The starting design was a 71-residue minibinder with three helices, modelled against a bacterial target, the Activator of Hsp90 ATPase homologue 1/2-like C-terminal domain-containing protein.

Target sequence: MTSSPPPETSARPQAIVVIERTYSAPIEDLWALWTTKEGFESWWGPVGFRVEVQTLEAREGGVLAYAMIADSPQMIAAMKSMGQPTSTSIKGSYGEFVPNQRLRLVQVIDFVAGTEPYDSVIDVQFLKVGDKTRMVIALQPHLDPHWTKMSIDGFTSQLTKLDARFAQD

Starting binder sequence: GVPEFKQLLKDLIKFALAIVTDGLFSEGAFAFAYRMLSDARRAHKRYAPDDKEGQRKLDAAELLIDLLDAN

Predicted starting complex, target first:
Amino acid sequence: MTSSPPPETSARPQAIVVIERTYSAPIEDLWALWTTKEGFESWWGPVGFRVEVQTLEAREGGVLAYAMIADSPQMIAAMKSMGQPTSTSIKGSYGEFVPNQRLRLVQVIDFVAGTEPYDSVIDVQFLKVGDKTRMVIALQPHLDPHWTKMSIDGFTSQLTKLDARFAQD
Amino acid sequence: GVPEFKQLLKDLIKFALAIVTDGLFSEGAFAFAYRMLSDARRAHKRYAPDDKEGQRKLDAAELLIDLLDAN
């Protein structure tokens, strides 16, 4: 029996959204997408930006810090016109970290006006299914359901990069 | 007033950047961002119409949102 989550008085939403994808790839390859510099940089971030890992400590409690760097002339121009740097650093950490089985990624979110910073929590599990690998992603809900829905929809859209990469079996 | 416009502009830019950093590429997030843009443009026109830097920032925020939404 594993230790329980936070106190039961917390109404932790069971609407933790579970997103599942099954890919024709070994577990180790999908694991590396989350836990290595090359892997993480290969798929993370929106079109128009590139990700550059600054620190990646692949272990429980390890740091995952990276830059989101505007990578198209239009995006660079927009960022400069807003008086913003063209590179934005994100600091996160791994929580639970069981190689090739499951991990937790925690990132600090500080963009919501009128809201204190909070943690974005992503849990990922990897399951062998025949010659394929099922990746099960649980997104922890934001306190505000409105932001939760936006995060879910946005993450699902980001996964299309992986869907496209593995579309040819 | 002017402080209200400055706050709306600041909030708009912060949210547009959050779409980038937190992966909020959804119809709902873009709709929300465009609503924030509309509010900020109205405040600009009403309270700070001569703020050319504010105008440029509004235009740039719209461009950023448009580029992200085109994905």
């Amino acid at each position: 029996m594993t230790s329980s989550p936070p106190p039961e008085t917390s109404a932790r939403p069971q609407a933790i959204v579970v997103i599942e994808r099954t890919y024709s790839a070994p577990i180790e390859d999908l694991w590396a997408l989350w836990t290595t510099k090359e892997g993480f940089e290969s798929w993370w971030g929106p079109v128009g930006f590139r990700v550059e890992v600054q620190t990646l400590e692949a272990r429980e409690g390890g740091v995952l810090a990276y830059a989101m760097i505007a990578d198209s002339p239009q995006m660079i121009a927009a960022m400069k016109s807003m008086g913003q740097p063209t590179s934005t650093s994100i600091k996160g950490s791994y929580g639970e970290f069981v190689p090739n089985q499951r991990l937790r990624l925690v990132q600090v979110i500080d963009f919501v006006a009128g809201t204190e910073p909070y943690d974005s929590v992503i849990d990922v599990q990897f399951l062998k299914v025949g010659d394929k690998t099922r990746m099960v992603i649980a997104l922890q809900p934001h306190l505000d359901p409105h932001w939760t829905k936006m995060s879910i929809d946005g993450f699902t859209s980001q996964l299309t990069k992986l869907d496209a990469r593995f579309a040819q079996d | 007033g002017v402080p209200e416009f400055k706050q709306l502009l600041k909030d708009l830019i912060k949210f547009a950047l959050a779409i980038v950093t937190d992966g909020l590429f959804s119809e709902g997030a873009f709709a929300f961002a465009y609503r924030m843009l509309s509010d900020a443009r109205r405040a600009h026109k009403r309270y700070a119409p001569d703020d050319k830097e504010g105008q440029r920032k509004l235009d740039a925020a719209e461009l950023l949102i448009d580029l992200l939404d085109a994905n």

The binder's first helix lay across a largely hydrophobic target surface that included Phe49, Met79, Ile90 and Phe111. The following loop and second helix met the target helix bearing Trp147, Met150 and Asp153, while the third helix ran along the target's Met75, Ala78 and Met82. All structures and effects described here were computed, and none was confirmed by experiment.

Trial 1 changed the binder's phenylalanine 25 to tyrosine, glycine 28 to glutamine and alanine 61 to tryptophan, and the predicted effect relative to the start was strongly negative. Phe25 had rested on the target's Pro46, while Gly28 and Ala61 had only grazed its Met150 and Met82. The variant could not be placed reliably. Every edit added bulk, so crowding was plausible, but none could be singled out.

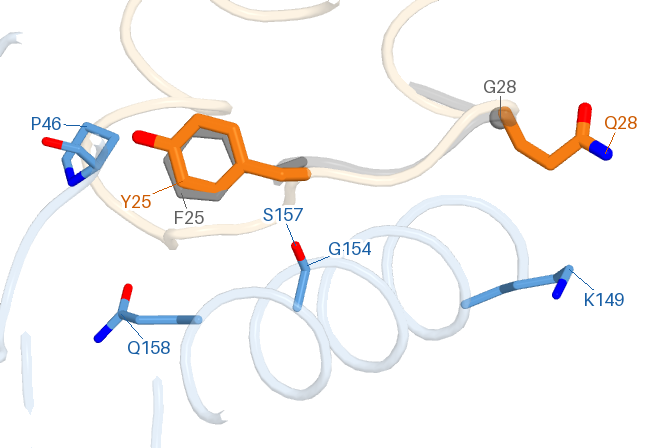
Phenylalanine 25 to tyrosine and glycine 28 to glutamine, laid onto the earlier pose, with old side chains in gray, new ones in orange and target residues including Pro46 and Lys149 in blue. Dashes in these pictures mark polar contacts in a single prediction; only those that persist from model to model count as bonds in the text.

Trial 2, alanine 60 to histidine, had a negative predicted effect. In the third helix, Ala60 had fitted against the target's Ala78, Ser81 and Met82. The variant's placement was uncertain, but a ring may have been too large for this close approach between helices.

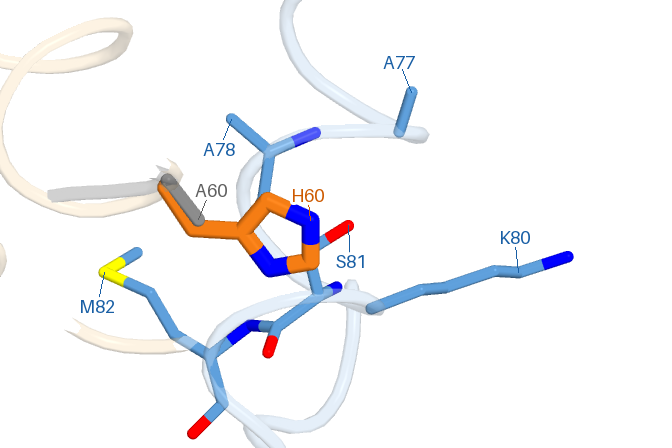
Alanine 60 to histidine, overlaid on the earlier pose beside target Ala78, Ser81 and Met82.

Trial 3 changed alanine 60 to glycine; the predicted effect was positive, and the variant became the running best. Gly60 only brushed the same target residues, and the binder's Asp11 lost contact with target Ala113. Glycine usually costs helix stability, so this result, together with the histidine one, suggested that space here was very tight.

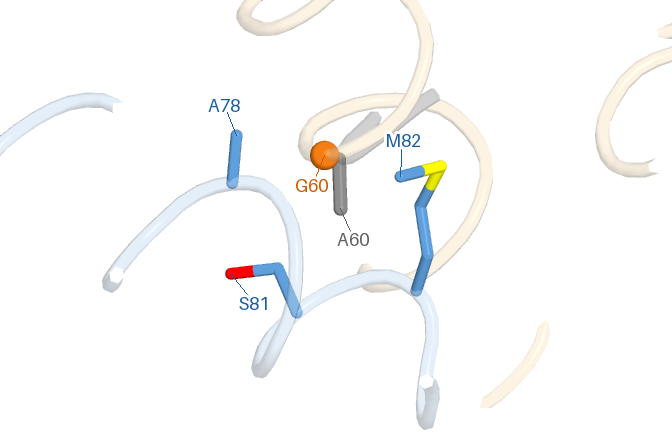
Alanine 60 to glycine, facing target Ala78, Ser81 and Met82.

In trial 4, lysine 57 to phenylalanine had a strongly negative predicted effect. Both side chains reached from the third helix to the target's Met82. Among other shifts, the binder's Leu17 left target Met79 and Gln84 for Phe111. The rigid ring may have disturbed neighbouring packing that the flexible lysine allowed.

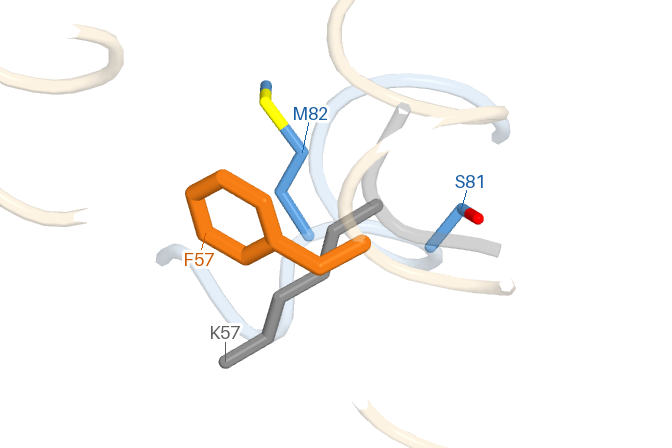
Lysine 57 to phenylalanine, near target Ser81 and Met82.

Trial 5 changed phenylalanine 25 to valine, with a positive predicted effect, and the edit was kept. In the loop, Phe25 had leaned on the target's Pro46 and Gln158, whereas valine only skimmed the surface. The binder's Thr21 gained contact with target Thr88, and its Arg56 formed a backbone hydrogen bond to target Ser81. Removing the ring perhaps let the rest of the binder settle.

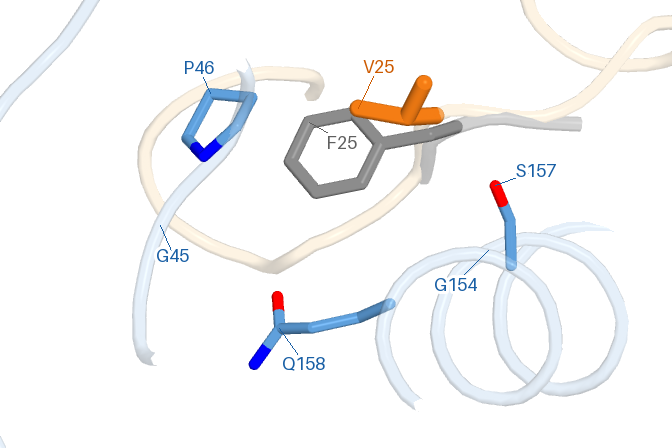
Phenylalanine 25 to valine, with target Pro46, Gly154, Ser157 and Gln158.

The predicted effect of trial 6, aspartate 22 to alanine, was positive, giving a new running best. Asp22, in the first helix, had lain against the target's Ile109 and Phe111, and alanine retained the Phe111 contact. The likely benefit was that a charged group no longer had to shed water beside hydrophobic side chains.

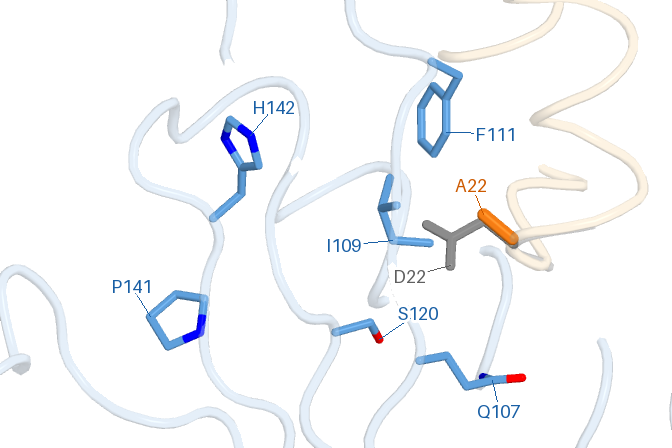
Aspartate 22 to alanine, beside target Ile109 and Phe111.

Trial 7, phenylalanine 32 to arginine, was predicted to be about neutral and was not retained. From the second helix, Phe32 had touched the target's Trp147 and Met150, while arginine reached only Met150. The aromatic contact with Trp147 therefore seemed dispensable.

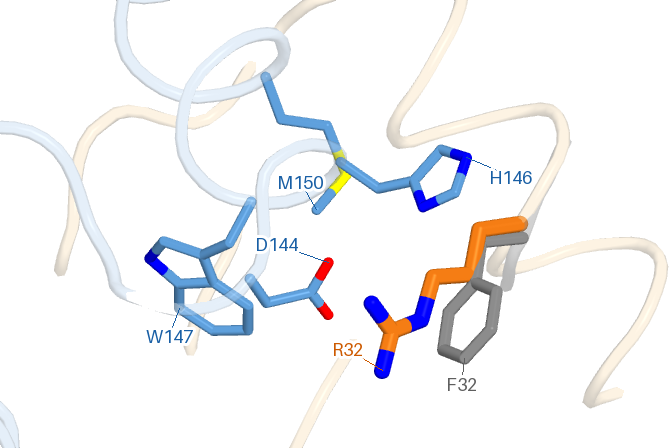
Phenylalanine 32 to arginine, near target Trp147 and Met150.

Trial 8 combined threonine 21 to tyrosine, glycine 28 to glutamate and phenylalanine 32 to arginine. The predicted effect was positive, and all three edits entered the running best. In the first helix, Thr21 had contacted the target's Thr88 and Ile90; tyrosine kept these, extended to Met68 and Phe111, and hydrogen-bonded to Thr88. A ring tipped with a hydroxyl appeared well suited to this hydrophobic patch with its polar threonine.

In the second helix, Glu28 lay against target Met150, which glycine had hardly reached, and hydrogen-bonded to target His146. Arg32 gave up the Trp147 contact and only grazed target Asp144 and Met150, and the binder's Arg56 lost its backbone bond to Ser81. Since arginine alone had been neutral, the gain probably came from Tyr21, Glu28 or both.

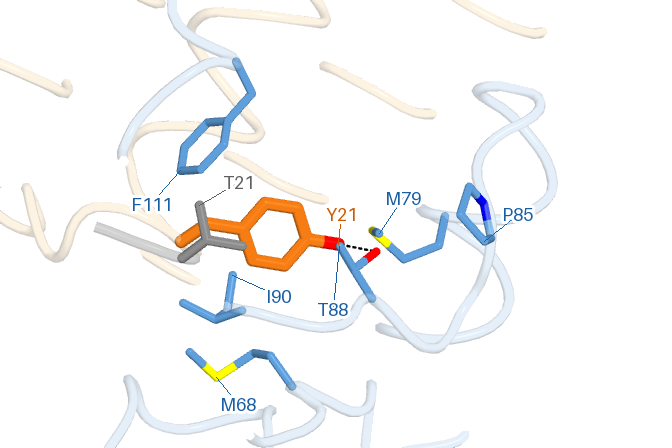
Threonine 21 to tyrosine, among target Met68, Thr88, Ile90 and Phe111.

Trial 9 changed lysine 14 to valine with little predicted effect, so lysine stayed. This first-helix position traded contact with the target's Ala113 for its neighbour Val112, suggesting that the target loop had no strong need for the charge.

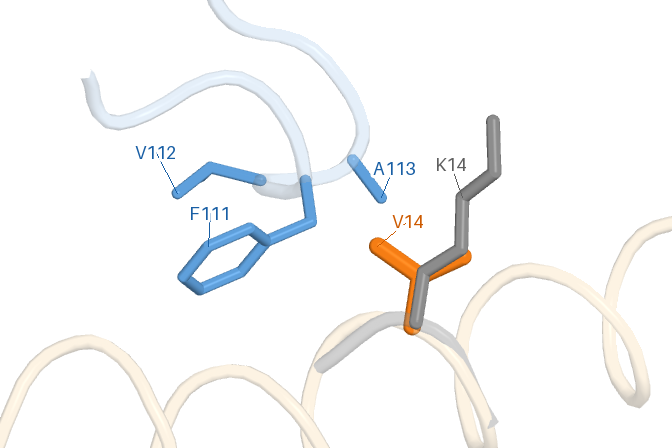
Lysine 14 to valine, alongside target Phe111, Val112 and Ala113.

For trial 10, leucine 24 to aspartate, the predicted effect was negative. Leu24 had nestled from the binder's loop against the target's Trp147, Met150 and Ser151. Aspartate kept only Met150 and came close to the like-charged target Asp153. The binder's Phe15, Ala18 and Tyr21 also lost contacts. Loss of a hydrophobic anchor, possibly with some repulsion, was the likely cause.

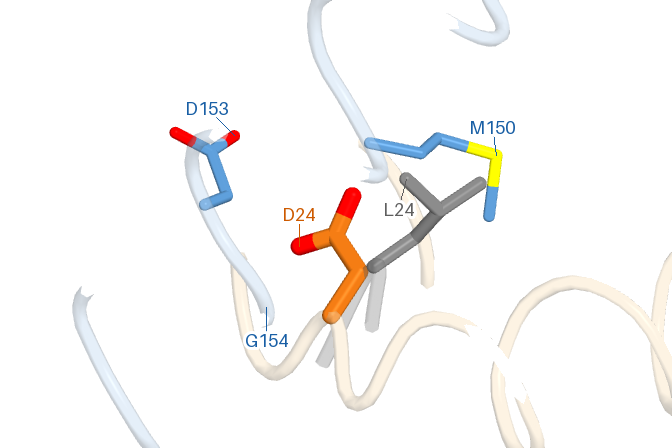
Leucine 24 to aspartate near target Met150 and Asp153, with the old binder laid onto the new pose.

Trial 11 changed leucine 17 to tryptophan, and its predicted effect was negative. Leu17, in the first helix, had sat against the target's Met79 and Gln84. Tryptophan kept both, reached Phe111 and added a hydrogen bond to Gln84. The contacts did not explain the decline, though the large ring may have been hard to accommodate.

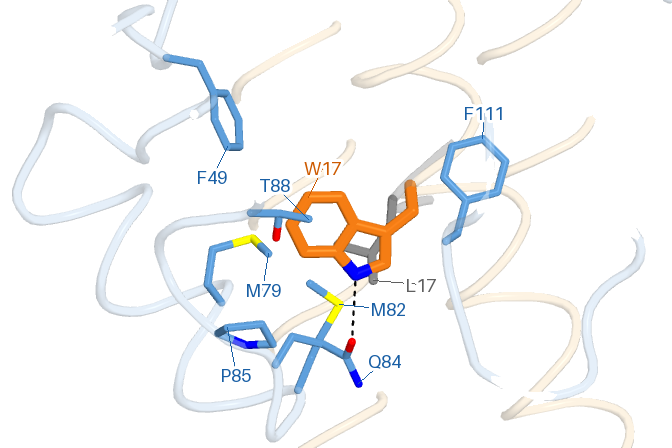
Leucine 17 to tryptophan, among target Met79, Gln84 and Phe111.

Trial 12 brought together valine 20 to isoleucine, leucine 24 to valine and serine 26 to arginine, with a strongly negative predicted effect. Ile20 held the target's Phe49 but lost Pro46, and Val24 held target Trp147 and Met150 but lost Ser151. Where Ser26 had simply touched target Asp153, arginine formed a salt bridge with it and reached Lys149 and Met150. However, the binder's Ala18 and Tyr21 parted from target Phe111 and Ile90, respectively. Lost hydrophobic packing may have outweighed the salt bridge, but no edit was tested alone.

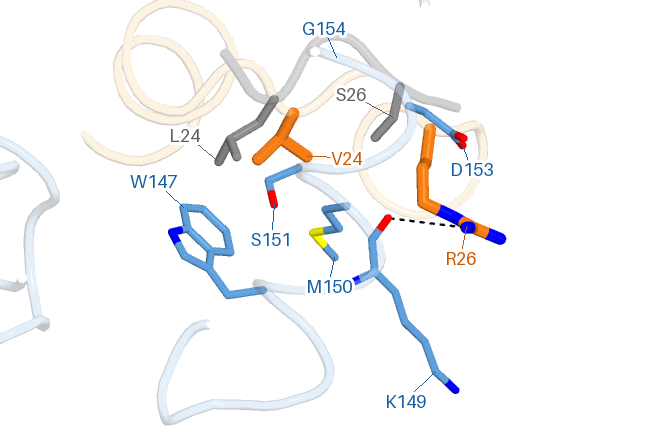
Leucine 24 to valine and serine 26 to arginine, against target Trp147, Lys149, Met150 and Asp153.

In trial 13, leucine 63 to glutamine left the prediction about level, and the running best stood. Both side chains met the target's Ala78 from the third helix, and glutamine added a hydrogen bond to the backbone of target Gln74. That bond may have done little more than replace one with water.

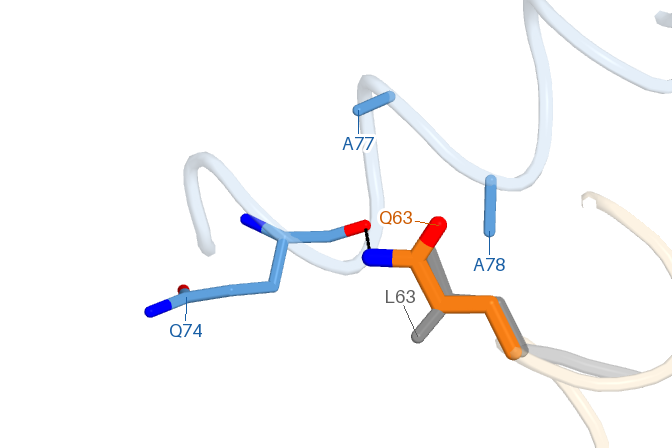
Leucine 63 to glutamine, beside target Gln74, Ala77 and Ala78.

Trial 14, arginine 32 to lysine, had an essentially neutral predicted effect and was not carried forward. Arginine had lightly touched the target's Asp144 and Met150, while lysine found no consistent partner. The binder's Ala18 also lost contact with target Phe111 and Trp147, at no evident cost. As in trial 7, position 32 seemed to contribute little.

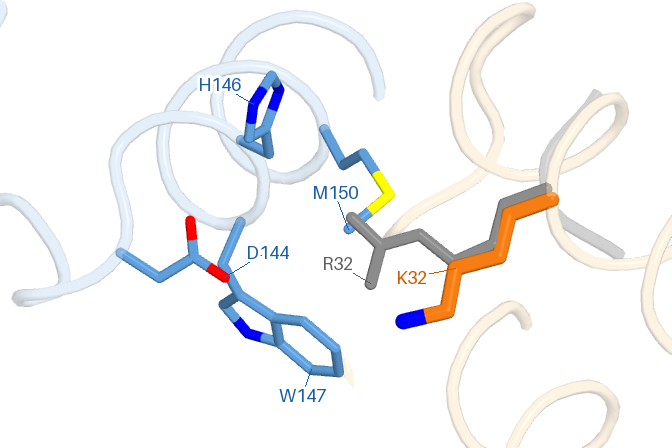
Arginine 32 to lysine, near target Asp144 and Met150.

Trial 15 changed leucine 17 to methionine, with no appreciable predicted effect, and leucine remained. Methionine preserved the contacts with target Met79 and Gln84 and added Met82, while the binder's Ala18 and Val20 lost target Phe111 and Pro46. Set beside the tryptophan result, this suggested a site suited to a medium-sized hydrophobic side chain.

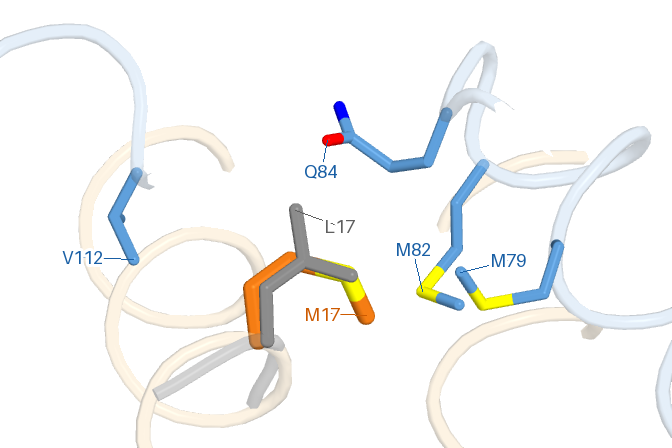
Leucine 17 to methionine, with target Met79, Met82 and Gln84.

Trial 16 changed tyrosine 21 to methionine, alanine 29 to methionine and alanine 61 to serine. The predicted effect was large and negative. Met21 still touched the target's Thr88 and Phe111 but lacked tyrosine's hydrogen bond and its reach to Met68 and Ile90. Positions 29 and 61 kept their target partners, Met150 and Met82, while the binder's Val20 and Leu24 lost target Pro46 and Trp147. Removing the tyrosine was a plausible cause, although the other edits could have contributed.

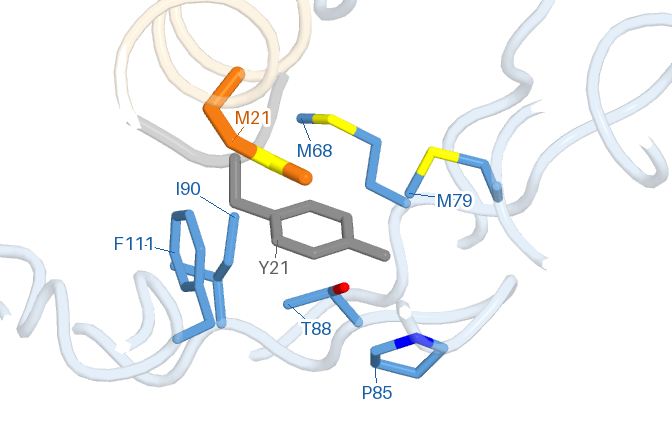
Tyrosine 21 to methionine, among target Met68, Thr88, Ile90 and Phe111.

In trial 17, leucine 24 to asparagine, the predicted effect was strongly negative. Asparagine lost leucine's hold on the target's Trp147, Met150 and Ser151 and merely brushed Asp153 and Gly154. The binder's Phe15, Ala18 and Tyr21 lost the same contacts as with aspartate. Because asparagine is uncharged, the shared problem was probably the missing hydrophobic side chain more than repulsion.

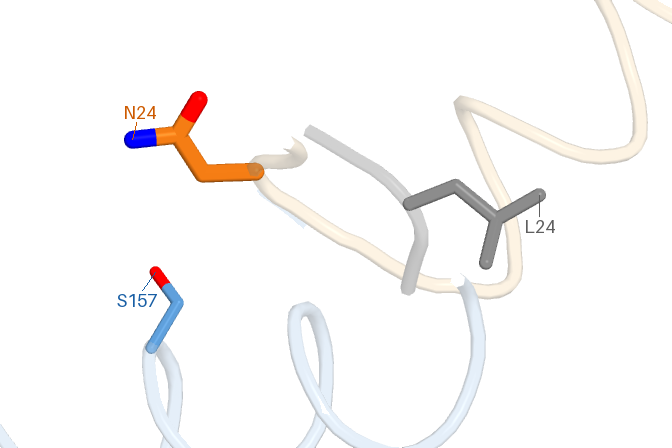
Leucine 24 to asparagine, shown with target Ser157 and the old binder overlaid on the new pose.

Trial 18, serine 26 to lysine, produced a large negative predicted effect. This loop position still touched the target's Asp153, but lysine brought its charge near target Lys149, and the binder's Phe15, Ala18 and Val20 lost hydrophobic contacts. Repulsion or added length may have displaced the loop and first helix, which could also have applied to arginine in trial 12.

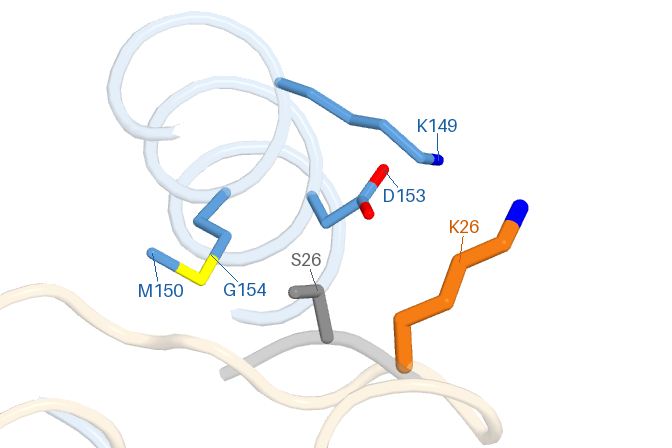
Serine 26 to lysine, near target Lys149 and Asp153.

Trial 19 changed leucine 67 to alanine; the predicted effect was roughly neutral, and the edit was not kept. Near the end of the third helix, alanine retained the target's Met75 but lost Gln74. The binder's Leu63 and Leu68 picked up target Ala77 and Met75, perhaps compensating.

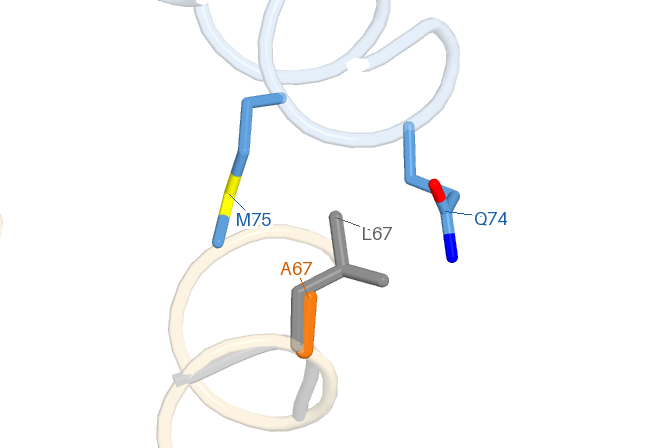
Leucine 67 to alanine, beside target Gln74 and Met75.

The best design overall was the variant from trial 8, whose predicted effect relative to the start was strongly positive. It carried alanine 60 to glycine, phenylalanine 25 to valine, aspartate 22 to alanine, threonine 21 to tyrosine, glycine 28 to glutamate and phenylalanine 32 to arginine.

Final binder sequence: GVPEFKQLLKDLIKFALAIVYAGLVSEEAFARAYRMLSDARRAHKRYAPDDKEGQRKLDGAELLIDLLDAN

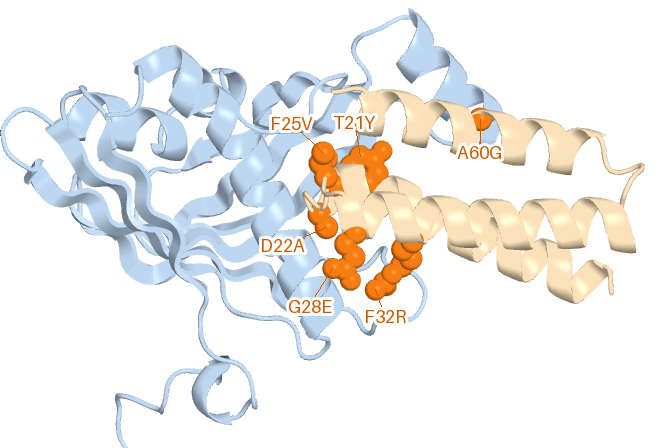
The whole final complex, with the target in pale blue, the binder in pale orange and side chains that differ from the start as orange spheres.

Against this target, the predictions favored a hydrophobic interface carried by the binder's first helix and the loop after it. That meant leucine at 24 against target Trp147 and Met150, leucine or methionine at 17 against Met79, and a small, uncharged residue at 22 beside Phe111. They also favored tyrosine at 21 with glutamate at 28, each combining packing with a hydrogen bond, although neither was tested alone. Smaller side chains were preferred at 25 and 60, while positions 14, 32, 63 and 67 tolerated the substitutions tried. The predictions disfavored aspartate or asparagine at 24, lysine at 26 near the target's Lys149, and bulky rings at 17, 25, 57 and 60.